User: My target is a glucosyltransferase from Pasteurellaceae, possibly a single domain of it, and my binder is a 63-residue minibinder.

Target sequence: MEQFPPIFVISLKNSPRRDIIAQRLNGLKLNFKFIDGINGKTLSEEQKKCVDYHFYPETFAANRPLTIGEIGCAMSHLYIYNMMQEQNIDKAIILEDDAIVSQEFEHIVLDSLNKVPNTMDILFYEHGKAKTYFCKKNLIEGYRLVHYRTPSKRSKRTITRATAYLITQEGANKLLKLAYPIRMPADYLTGALQLTGLNAYGVEPPCVFRGIDSEIDAMEQR

Starting binder: MTEEEKLKKKAIEILKELSKGILSNKEEAFIYALIDEGVIKSDGSFDAKKFKKQLDKYEKALQ

Computed backbone of the complex, before any changes:
Amino acid sequence: MEQFPPIFVISLKNSPRRDIIAQRLNGLKLNFKFIDGINGKTLSEEQKKCVDYHFYPETFAANRPLTIGEIGCAMSHLYIYNMMQEQNIDKAIILEDDAIVSQEFEHIVLDSLNKVPNTMDILFYEHGKAKTYFCKKNLIEGYRLVHYRTPSKRSKRTITRATAYLITQEGANKLLKLAYPIRMPADYLTGALQLTGLNAYGVEPPCVFRGIDSEIDAMEQR
Amino acid sequence: MTEEEKLKKKAIEILKELSKGILSNKEEAFIYALIDEGVIKSDGSFDAKKFKKQLDKYEKALQ
């Protein structure tokens, strides 16, 4: 049966991270495909004019507007959502190129997919803290499948980071209806459930970890 | 020279090495604990006492 979703890894074309994540995924015998990340620095003036720079700080009380890096990252995730519609891809796993997947990743993905309801739009493998509904389902190896609560309309809470998640074609379509003009970081589009209406689940504790290169670099400089 | 500075250098060396490969379950738990406990942060802060505690747990788990 076609059981395991395609894995797409967002990475800038010449990123040195490509070799590292490819080694990890190949070592786990996971098939994947790179998606060339959009470098915000190469955006045309027309593309930059189509961005709504006021929405993010006004809606979420951010103390700065979107950066060109955040715009490029958001566009990279949206590229995959459009591709899923065009190619009729039912579900996809999306990884950023700093993702560190668990040795149990394949088994956790399959176990969680057998247990989520058909109404699931998005399933997070790594994220910041969020409020859950009370009932949680056991997964293999002590992991749990959790259902996330939608914050109130006034809330500025979001499920942070878009390092690793599964999205359905219907979930991707819901995000595409809200995505343009580009106006928020990628992880606000995926994680601001009060805006998007996504039915969100997750694996806890995380079975994917984001890279720690920024923490290492900061410790060295400090 | 200080014990804190020695632990910080050791942490950087270990984390750089772990970031290059496929992590075992014990290595994953170690990194997760460092982040979750606030031992390492994106602003470069480092909690040497908490690191030492987590490192001792990790090294014991390898035995």
């Amino acid at each position: 049966m076609e059981q395991f979703p395609p894995i797409f890894v967002i990475s800038l074309k010449n990123s040195p991270r490509r070799d590292i994540i490819a080694q990890r995924l190949n070592g786990l015998k996971l098939n994947f495909k790179f998606i060339d990340g959009i470098n915000g620095k190469t955006l045309s003036e027309e593309q930059k004019k189509c961005v709504d720079y006021h929405f993010y700080p006004e809606t979420f009380a951010a103390n700065r507007p979107l950066t060109i890096g955040e715009i490029g990252c958001a566009m990279s995730h949206l590229y995959i959502y459009n591709m899923m519609q065009e190619q009729n891809i039912d579900k996809a796993i999306i990884l950023e190129d700093d993702a560190i997947v668990s040795q149990e990743f394949e088994h956790i993905v399959l176990d969680s997919l057998n247990k989520v309801p058909n109404t699931m739009d998005i399933l997070f493998y790594e994220h910041g803290k969020a409020k859950t509904y009370f009932c949680k389902k056991n997964l293999i190896e002590g992991y749990r499948l959790v259902h996330y609560r939608t914050p109130s309309k006034r809330s500025k809470r979001t499920i942070t980071r878009a390092t690793a998640y599964l999205i359905t074609q219907e979930g991707a379509n819901k995000l595409l209806k809200l995505a343009y003009p580009i106006r928020m970081p990628a992880d606000y589009l995926t994680g601001a459930l009060q805006l998007t209406g996504l039915n969100a689940y997750g694996v806890e504790p995380p079975c994917v970890f984001r890279g720690i290169d920024s923490e290492i670099d900061a410790m060295e400089q400090r | 020279m200080t014990e804190e500075e020695k632990l910080k250098k050791k942490a950087i060396e270990i984390l750089k090495e772990l970031s290059k490969g496929i992590l075992s379950n014990k290595e994953e738990a170690f990194i997760y604990a460092l982040i979750d406990e606030g031992v390492i942060k994106s602003d470069g802060s480092f909690d040497a006492k908490k690191f030492k505690k987590q490192l001792d747990k990790y090294e014991k788990a390898l035995q």

What is the site like?

Model: Binder helix 1 lies against target Ile212, Ile216, Met219 and Glu220. The following loop passes target Arg24 and Ile100, helix 2 covers target Ser102, Pro206 and Phe209, and a later loop returns to target Met219. All structures and binding outcomes here are computational estimates, and none has been measured.

User: Is a candidate with binder edit Ser24→Glu worth synthesizing for tighter binding?

Model: No, it is predicted to bind worse. Binder Ser24 only grazes target Gln103. The variant cannot be placed reliably on the target, so the cause is unclear. The starting design remains the current lead.

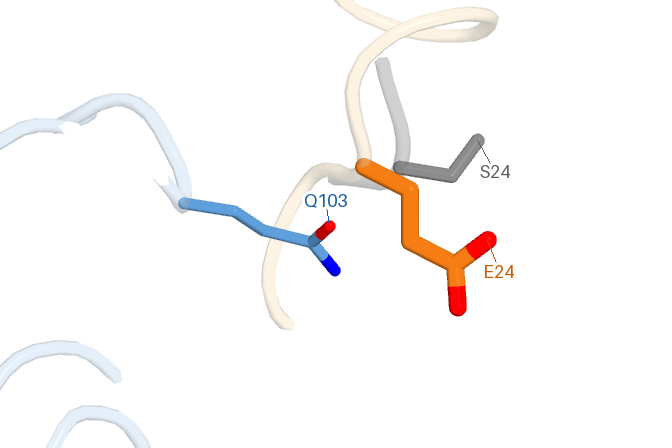
Ser24→Glu overlaid on the earlier pose near target Gln103, with the old side chain gray, the new one orange and target residues blue. In every panel, a dashed line is a polar contact in that particular model; the description keeps to bonds found in a majority of the models.

User: Does Ser24→Asn with Gly44→Tyr improve affinity?

Model: No, predicted affinity drops. Binder Gly44 sits in a loop, just brushing target Ala218, Met219 and Arg222. Tyrosine might crowd that spot, but this pose is also uncertain, and either edit could be responsible.

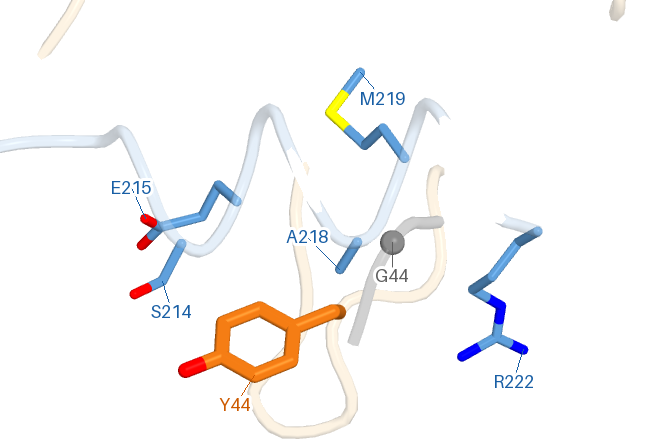
Gly44→Tyr beside target Ala218, Met219 and Arg222.

User: Is complex formation favoured or disfavoured by Asn25→Lys with Ile35→Glu?

Model: Neither; it is predicted to be about the same. Both helix 2 positions start with marginal contacts. Binder Lys25 gains a salt bridge to target Glu141, and binder Glu35 gains one to target Arg161 but approaches target Glu126. That repulsion may offset the new attractions. Neither edit is kept.

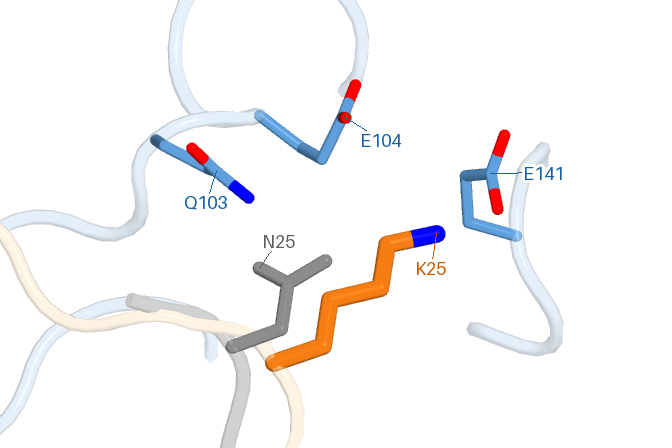
Asn25→Lys with target Gln103, Glu104 and Glu141.

User: What does Asn25→Lys with Glu28→Leu do to the strength of the complex?

Model: It strengthens it greatly in the prediction. In helix 2, binder Glu28 hydrogen-bonds to target Ser102 and the Gln103 backbone. Leucine gives up those bonds and nestles against target Ser102, Cys207 and Phe209, while binder Lys25 meets target Tyr143 and bonds to the Glu141 backbone. Binder Tyr32 also gains hydrogen bonds to target Glu126 and the Val208 backbone.

Leucine plausibly avoids the cost of stripping water from a charge beside a hydrophobic patch, though neither edit is tested alone. Both enter the current lead.

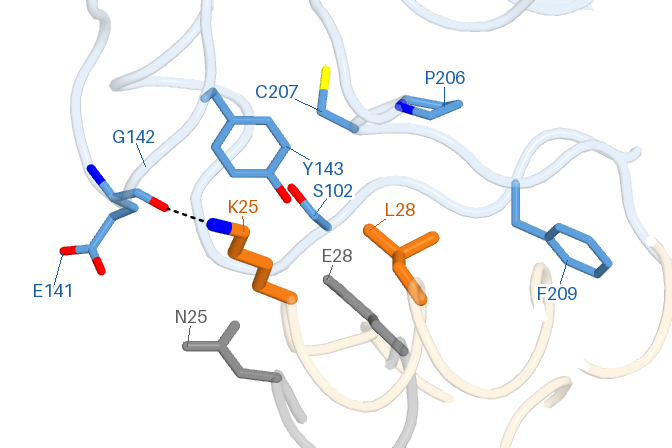
Glu28→Leu and Asn25→Lys among target Ser102, Glu141, Tyr143, Cys207 and Phe209.

User: Is Lys16→Trp with Lys25→Asp worth making?

Model: No, it is expected to bind far worse. In helix 1, tryptophan keeps the contact with target Ile216 but replaces the salt bridge to target Glu220 with a hydrogen bond. Binder Asp25 bonds to target Ser102 and Tyr143, yet brings a negative charge near target Glu141. Poorer charge matching at either place could explain the drop.

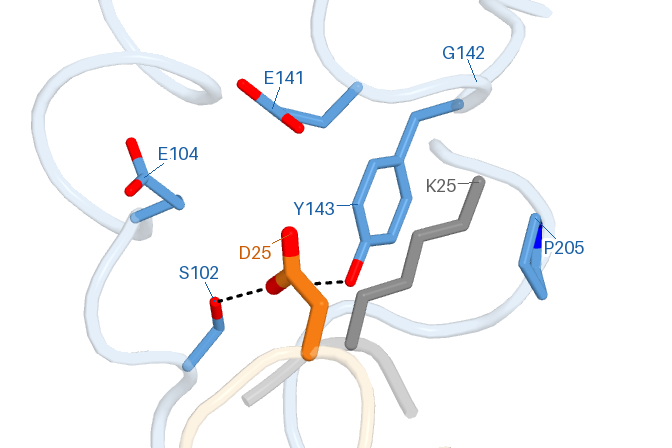
Lys25→Asp near target Ser102, Glu141 and Tyr143.

User: Tell me whether Lys25→Phe with Ile35→Glu improves affinity.

Model: Yes, computed affinity improves. Binder Phe25 loses lysine's hydrogen bond but spreads its ring over target Glu141, Gly142, Tyr143 and Pro205. Binder Ile35 touches target Phe209 and Ile212; glutamate keeps the former contact and forms a salt bridge with target Arg210. Broader packing and charge pairing may both help, despite losses such as binder Tyr32's bond to target Glu126. The current lead takes both edits.

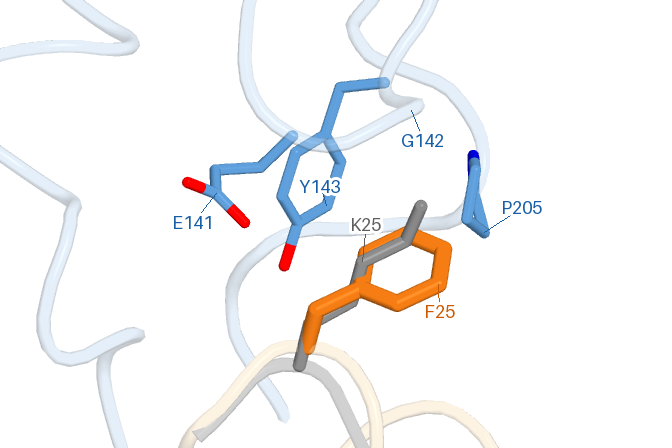
Lys25→Phe against target Glu141, Gly142, Tyr143 and Pro205.

User: Do Leu23→Lys and Glu35→Ala favour or disfavour complex formation?

Model: They strongly disfavour it in the model. Binder Leu23, in the loop after helix 1, rests on target Ile100 and makes backbone hydrogen bonds with target Val101 and Gln103. Lysine loses these, and binder Gly21 and Ile22 let go of target Arg24. Alanine also removes the bridge to target Arg210. Two anchors seem to loosen together, so their shares are unknown.

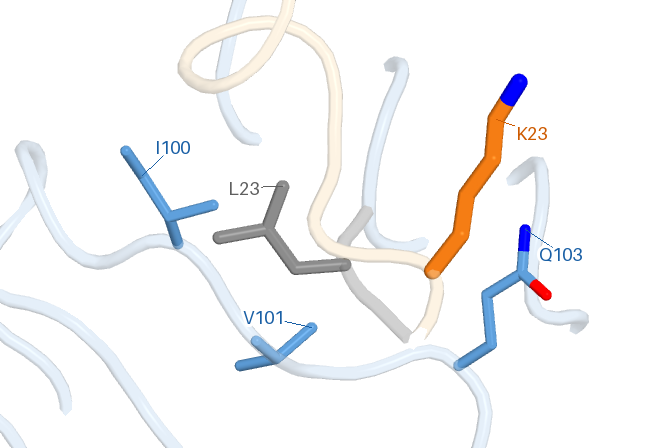
Leu23→Lys beside target Ile100, Val101 and Gln103.

User: How do Phe25→Ala and Ile31→Val affect the strength of the complex?

Model: They are predicted to weaken it. Binder Ala25 scarcely reaches target Tyr143, leaving the surface under the former ring uncovered. Binder Val31, in helix 2, still meets target Phe209. The missing ring is the more visible explanation, although the smaller valine may contribute.

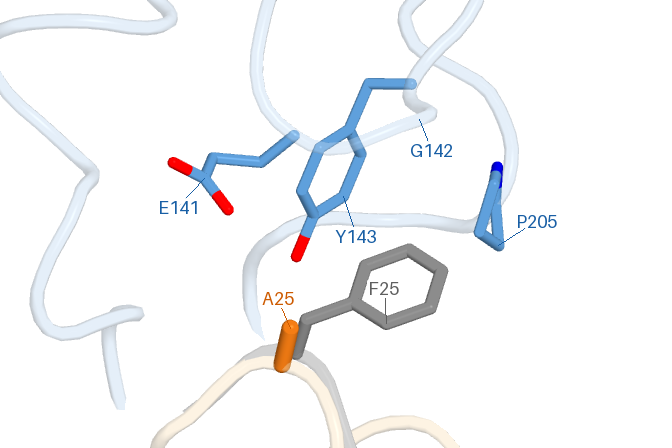
Phe25→Ala with target Glu141, Gly142, Tyr143 and Pro205.

User: For tighter binding, should I synthesize the candidate with Leu23→Phe and Leu28→Val?

Model: No, its predicted binding is far worse. Binder Phe23 keeps target Ile100 and reaches Ser102 and Phe209, but loses the backbone bond to target Val101. Binder Val28 touches target Phe209 instead of Ser102 and Cys207. Hydrogen bonds to target Arg24 and Val208 also disappear. The bulkier ring may displace the loop, and valine generally suits a helix less well than leucine.

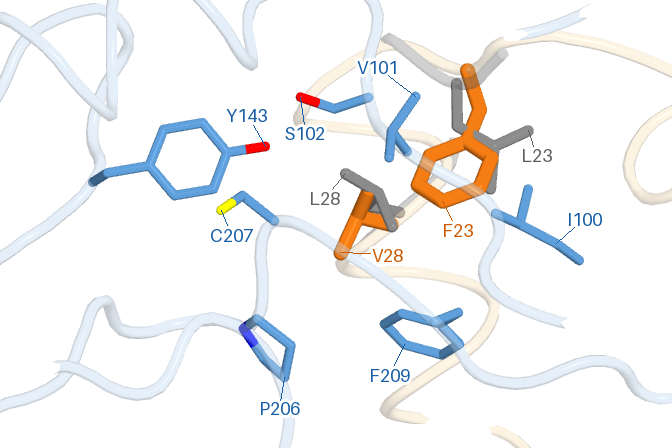
Leu23→Phe and Leu28→Val among target Ile100, Val101, Ser102, Cys207 and Phe209.

User: Does affinity improve with Phe25→Tyr and Gly44→Pro?

Model: No, modelled affinity is steady. Tyrosine covers the same target residues as phenylalanine, suggesting that the ring matters more than the hydroxyl. Binder Pro44 picks up target Gln221, while binder Asp43 loses its backbone bond to target Arg222. The current lead stays as it is.

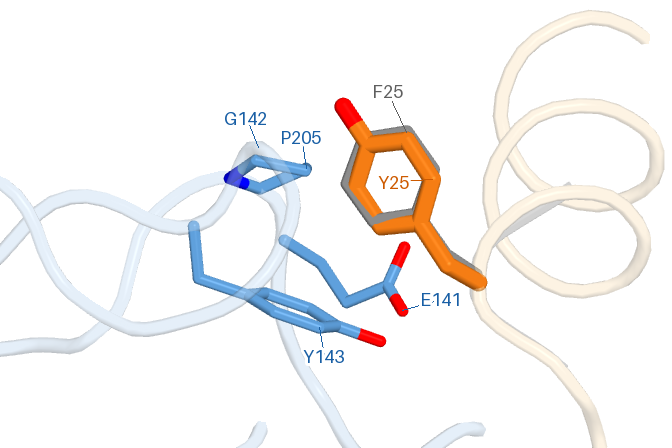
Phe25→Tyr against target Glu141, Gly142, Tyr143 and Pro205.

User: Is complex formation favoured or disfavoured by Asp43→Lys?

Model: Neither, according to the prediction. This binder loop residue bonds to target Arg222 through its backbone both before and after the edit, which probably explains why reversing its charge matters so little. The current lead keeps aspartate.

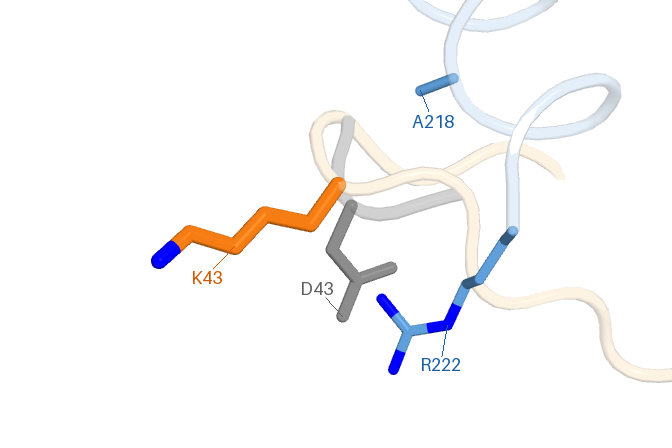
Asp43→Lys near target Ala218 and Arg222.

User: What do Lys16→Leu and Tyr32→Leu do to the complex's strength?

Model: They weaken it sharply in the model. Binder Leu16 still touches target Ile216 but cannot form the salt bridge to Glu220. In helix 2, binder Leu32 retains target Pro206 and Phe209 but loses both the packing and the backbone bond at target Val208. Hydrophobic contact alone appears insufficient at one or both positions.

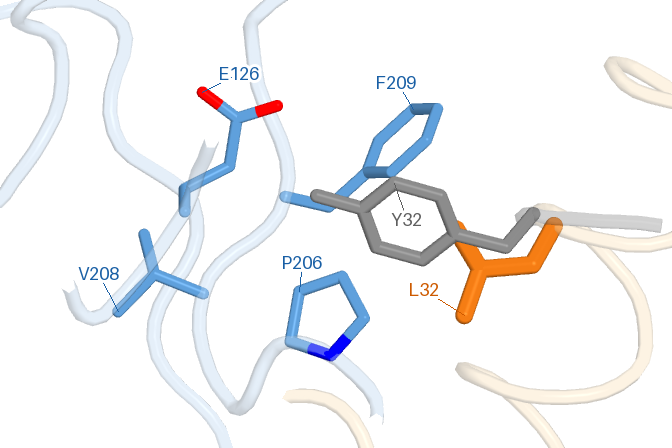
Tyr32→Leu with target Glu126, Pro206, Val208 and Phe209.

User: Is the Ile31→Leu candidate worth synthesizing?

Model: Yes, likely so, as it is predicted to bind better. Either side chain contacts target Phe209, but with leucine, binder Leu28 also reaches target Val208 and binder Glu35 adds a salt bridge to target Arg161. Leucine's different branching and greater helix preference may seat helix 2 more snugly. This single edit earns the credit and joins the current lead.

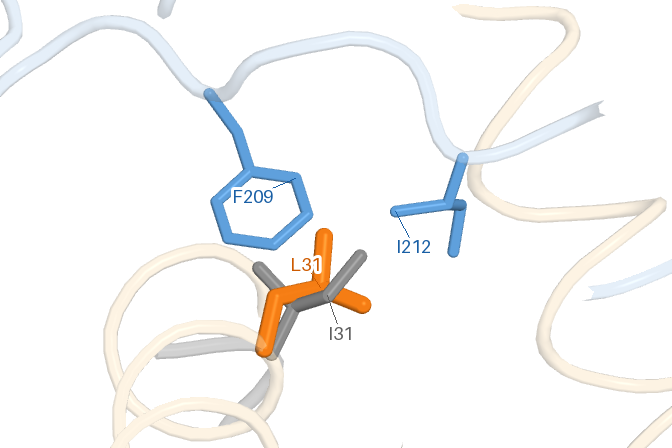
Ile31→Leu beside target Phe209 and Ile212.

User: Would Leu31→Ile with Tyr32→Phe raise affinity?

Model: No, predicted affinity falls. Binder Ile31 still meets target Phe209, but binder Leu28 loses target Val208. Binder Phe32 keeps the ring contacts while lacking the hydroxyl that bonds to the target Val208 backbone. Undoing the previous gain could account for the drop by itself.

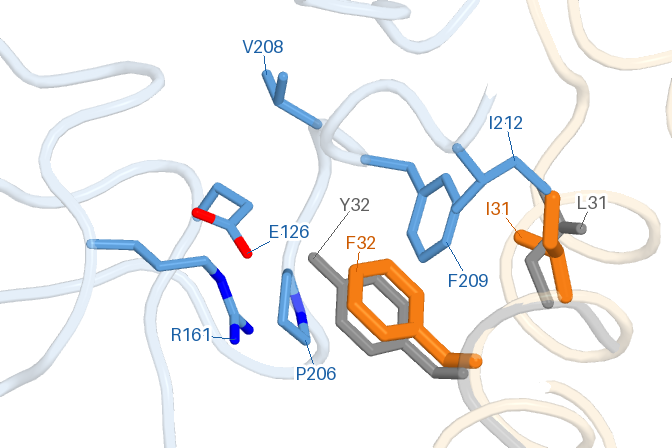
Tyr32→Phe and Leu31→Ile among target Pro206, Val208, Phe209 and Ile212.

User: Do Gly44→Ile and Phe46→Leu favour or disfavour the complex?

Model: They are predicted to disfavour it. In the later binder loop, Ile44 finds no lasting target contact, and Leu46 only skims target Met219, where phenylalanine sits closely. Binder Asp43 also loses its bond to target Arg222. Lost ring packing, an altered loop shape or both could be responsible.

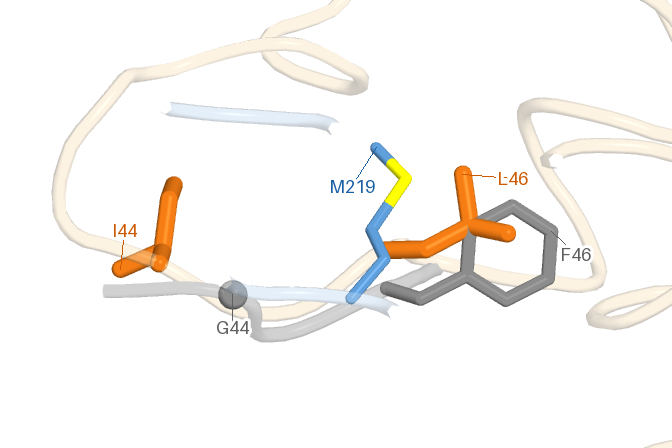
Gly44→Ile and Phe46→Leu near target Met219, with the old binder overlaid on the new pose.

User: What happens to the strength of the complex with Ile12→Lys and Tyr32→Phe?

Model: Its computed strength declines. In helix 1, binder Lys12 touches target Met219 and Glu220 just as isoleucine does. Binder Phe32 again lacks the bond to the target Val208 backbone. That recurring loss suggests a useful hydroxyl, though Tyr32→Phe has a companion edit both times.

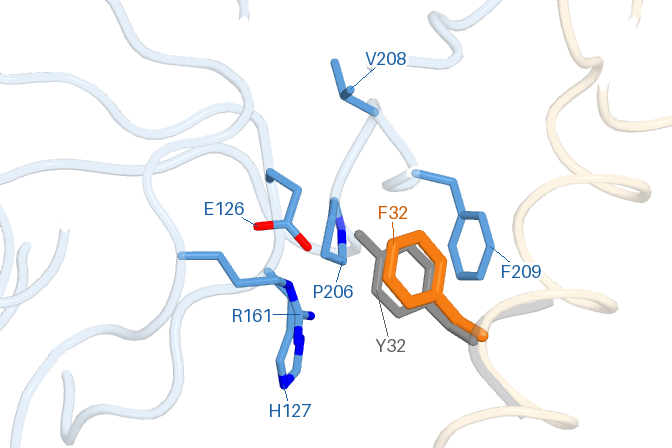
Tyr32→Phe with target Glu126, Pro206, Val208 and Phe209.

User: Is Leu15→Pro worth making for tighter binding?

Model: No, it is expected to bind far worse. Proline retains leucine's contacts with target Ile212 and Ile216, although binder Glu35 slips off target Phe209. The contacts hardly explain so large a drop. Proline lacks the backbone hydrogen that a helix needs, so it probably disrupts helix 1.

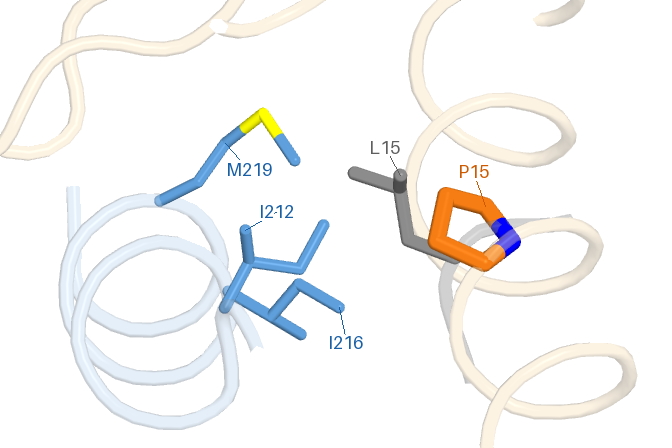
Leu15→Pro beside target Ile212, Ile216 and Met219.

User: Does Gly21→Ile improve affinity?

Model: No, predicted affinity drops steeply. The binder backbone still bonds to target Arg24. Elsewhere, binder Glu35 loses target Phe209 and binder Tyr32 gains a bond to target Glu126, which offers little explanation. The loop may need a turn that glycine adopts easily and branched isoleucine resists.

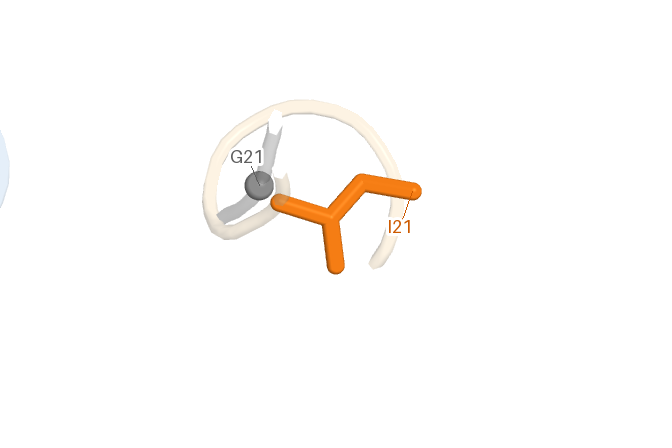
Gly21→Ile, with no target residue close enough to be drawn.

User: Which candidate is best overall?

Model: It is the current lead, which carries Asn25→Phe, Glu28→Leu, Ile31→Leu and Ile35→Glu, all in helix 2. It is predicted to bind far better than the start, with a confidently modelled interface.

Final binder: MTEEEKLKKKAIEILKELSKGILSFKELAFLYALEDEGVIKSDGSFDAKKFKKQLDKYEKALQ

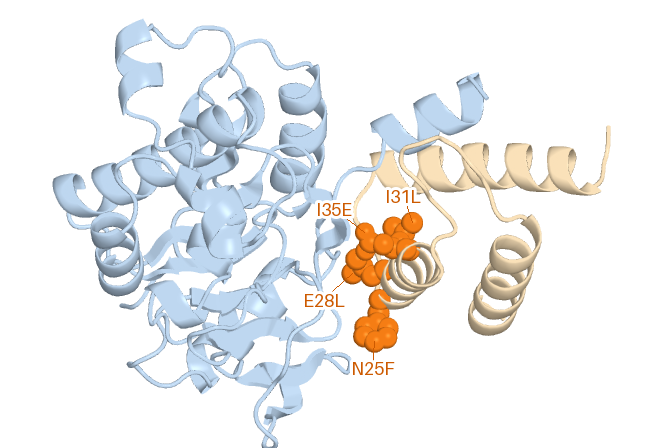
The whole final complex, with the target pale blue, the binder pale orange and side chains that differ from the start as orange spheres.

User: What does this target want from a binder?

Model: The predictions favour hydrophobic cover around target Phe209, supplied by binder Leu28, Leu31 and Tyr32, whose hydroxyl also bonds to the target backbone. On either side, they favour an aromatic ring at binder position 25 against target Tyr143 and Pro205, and glutamate at binder position 35 pairing with target Arg161 and Arg210. Among the retained edits, only Leu31's benefit is isolated.

Elsewhere, they favour keeping binder Ile12, Leu15 and Phe46 as hydrophobic contacts along target Ile212 to Met219, and positive Lys16 opposite target Glu220. The binder's first loop fares best with flexible Gly21, small Ser24 and Leu23 on target Ile100. Binder position 43 tolerates either charge.

The clearest things to avoid in the binder are proline at 15, isoleucine at 21 and, with an uncertain pose, glutamate at 24. Paired edits also caution against lysine or phenylalanine at 23, aspartate or alanine at 25, replacing Tyr32, and bulky side chains at 44.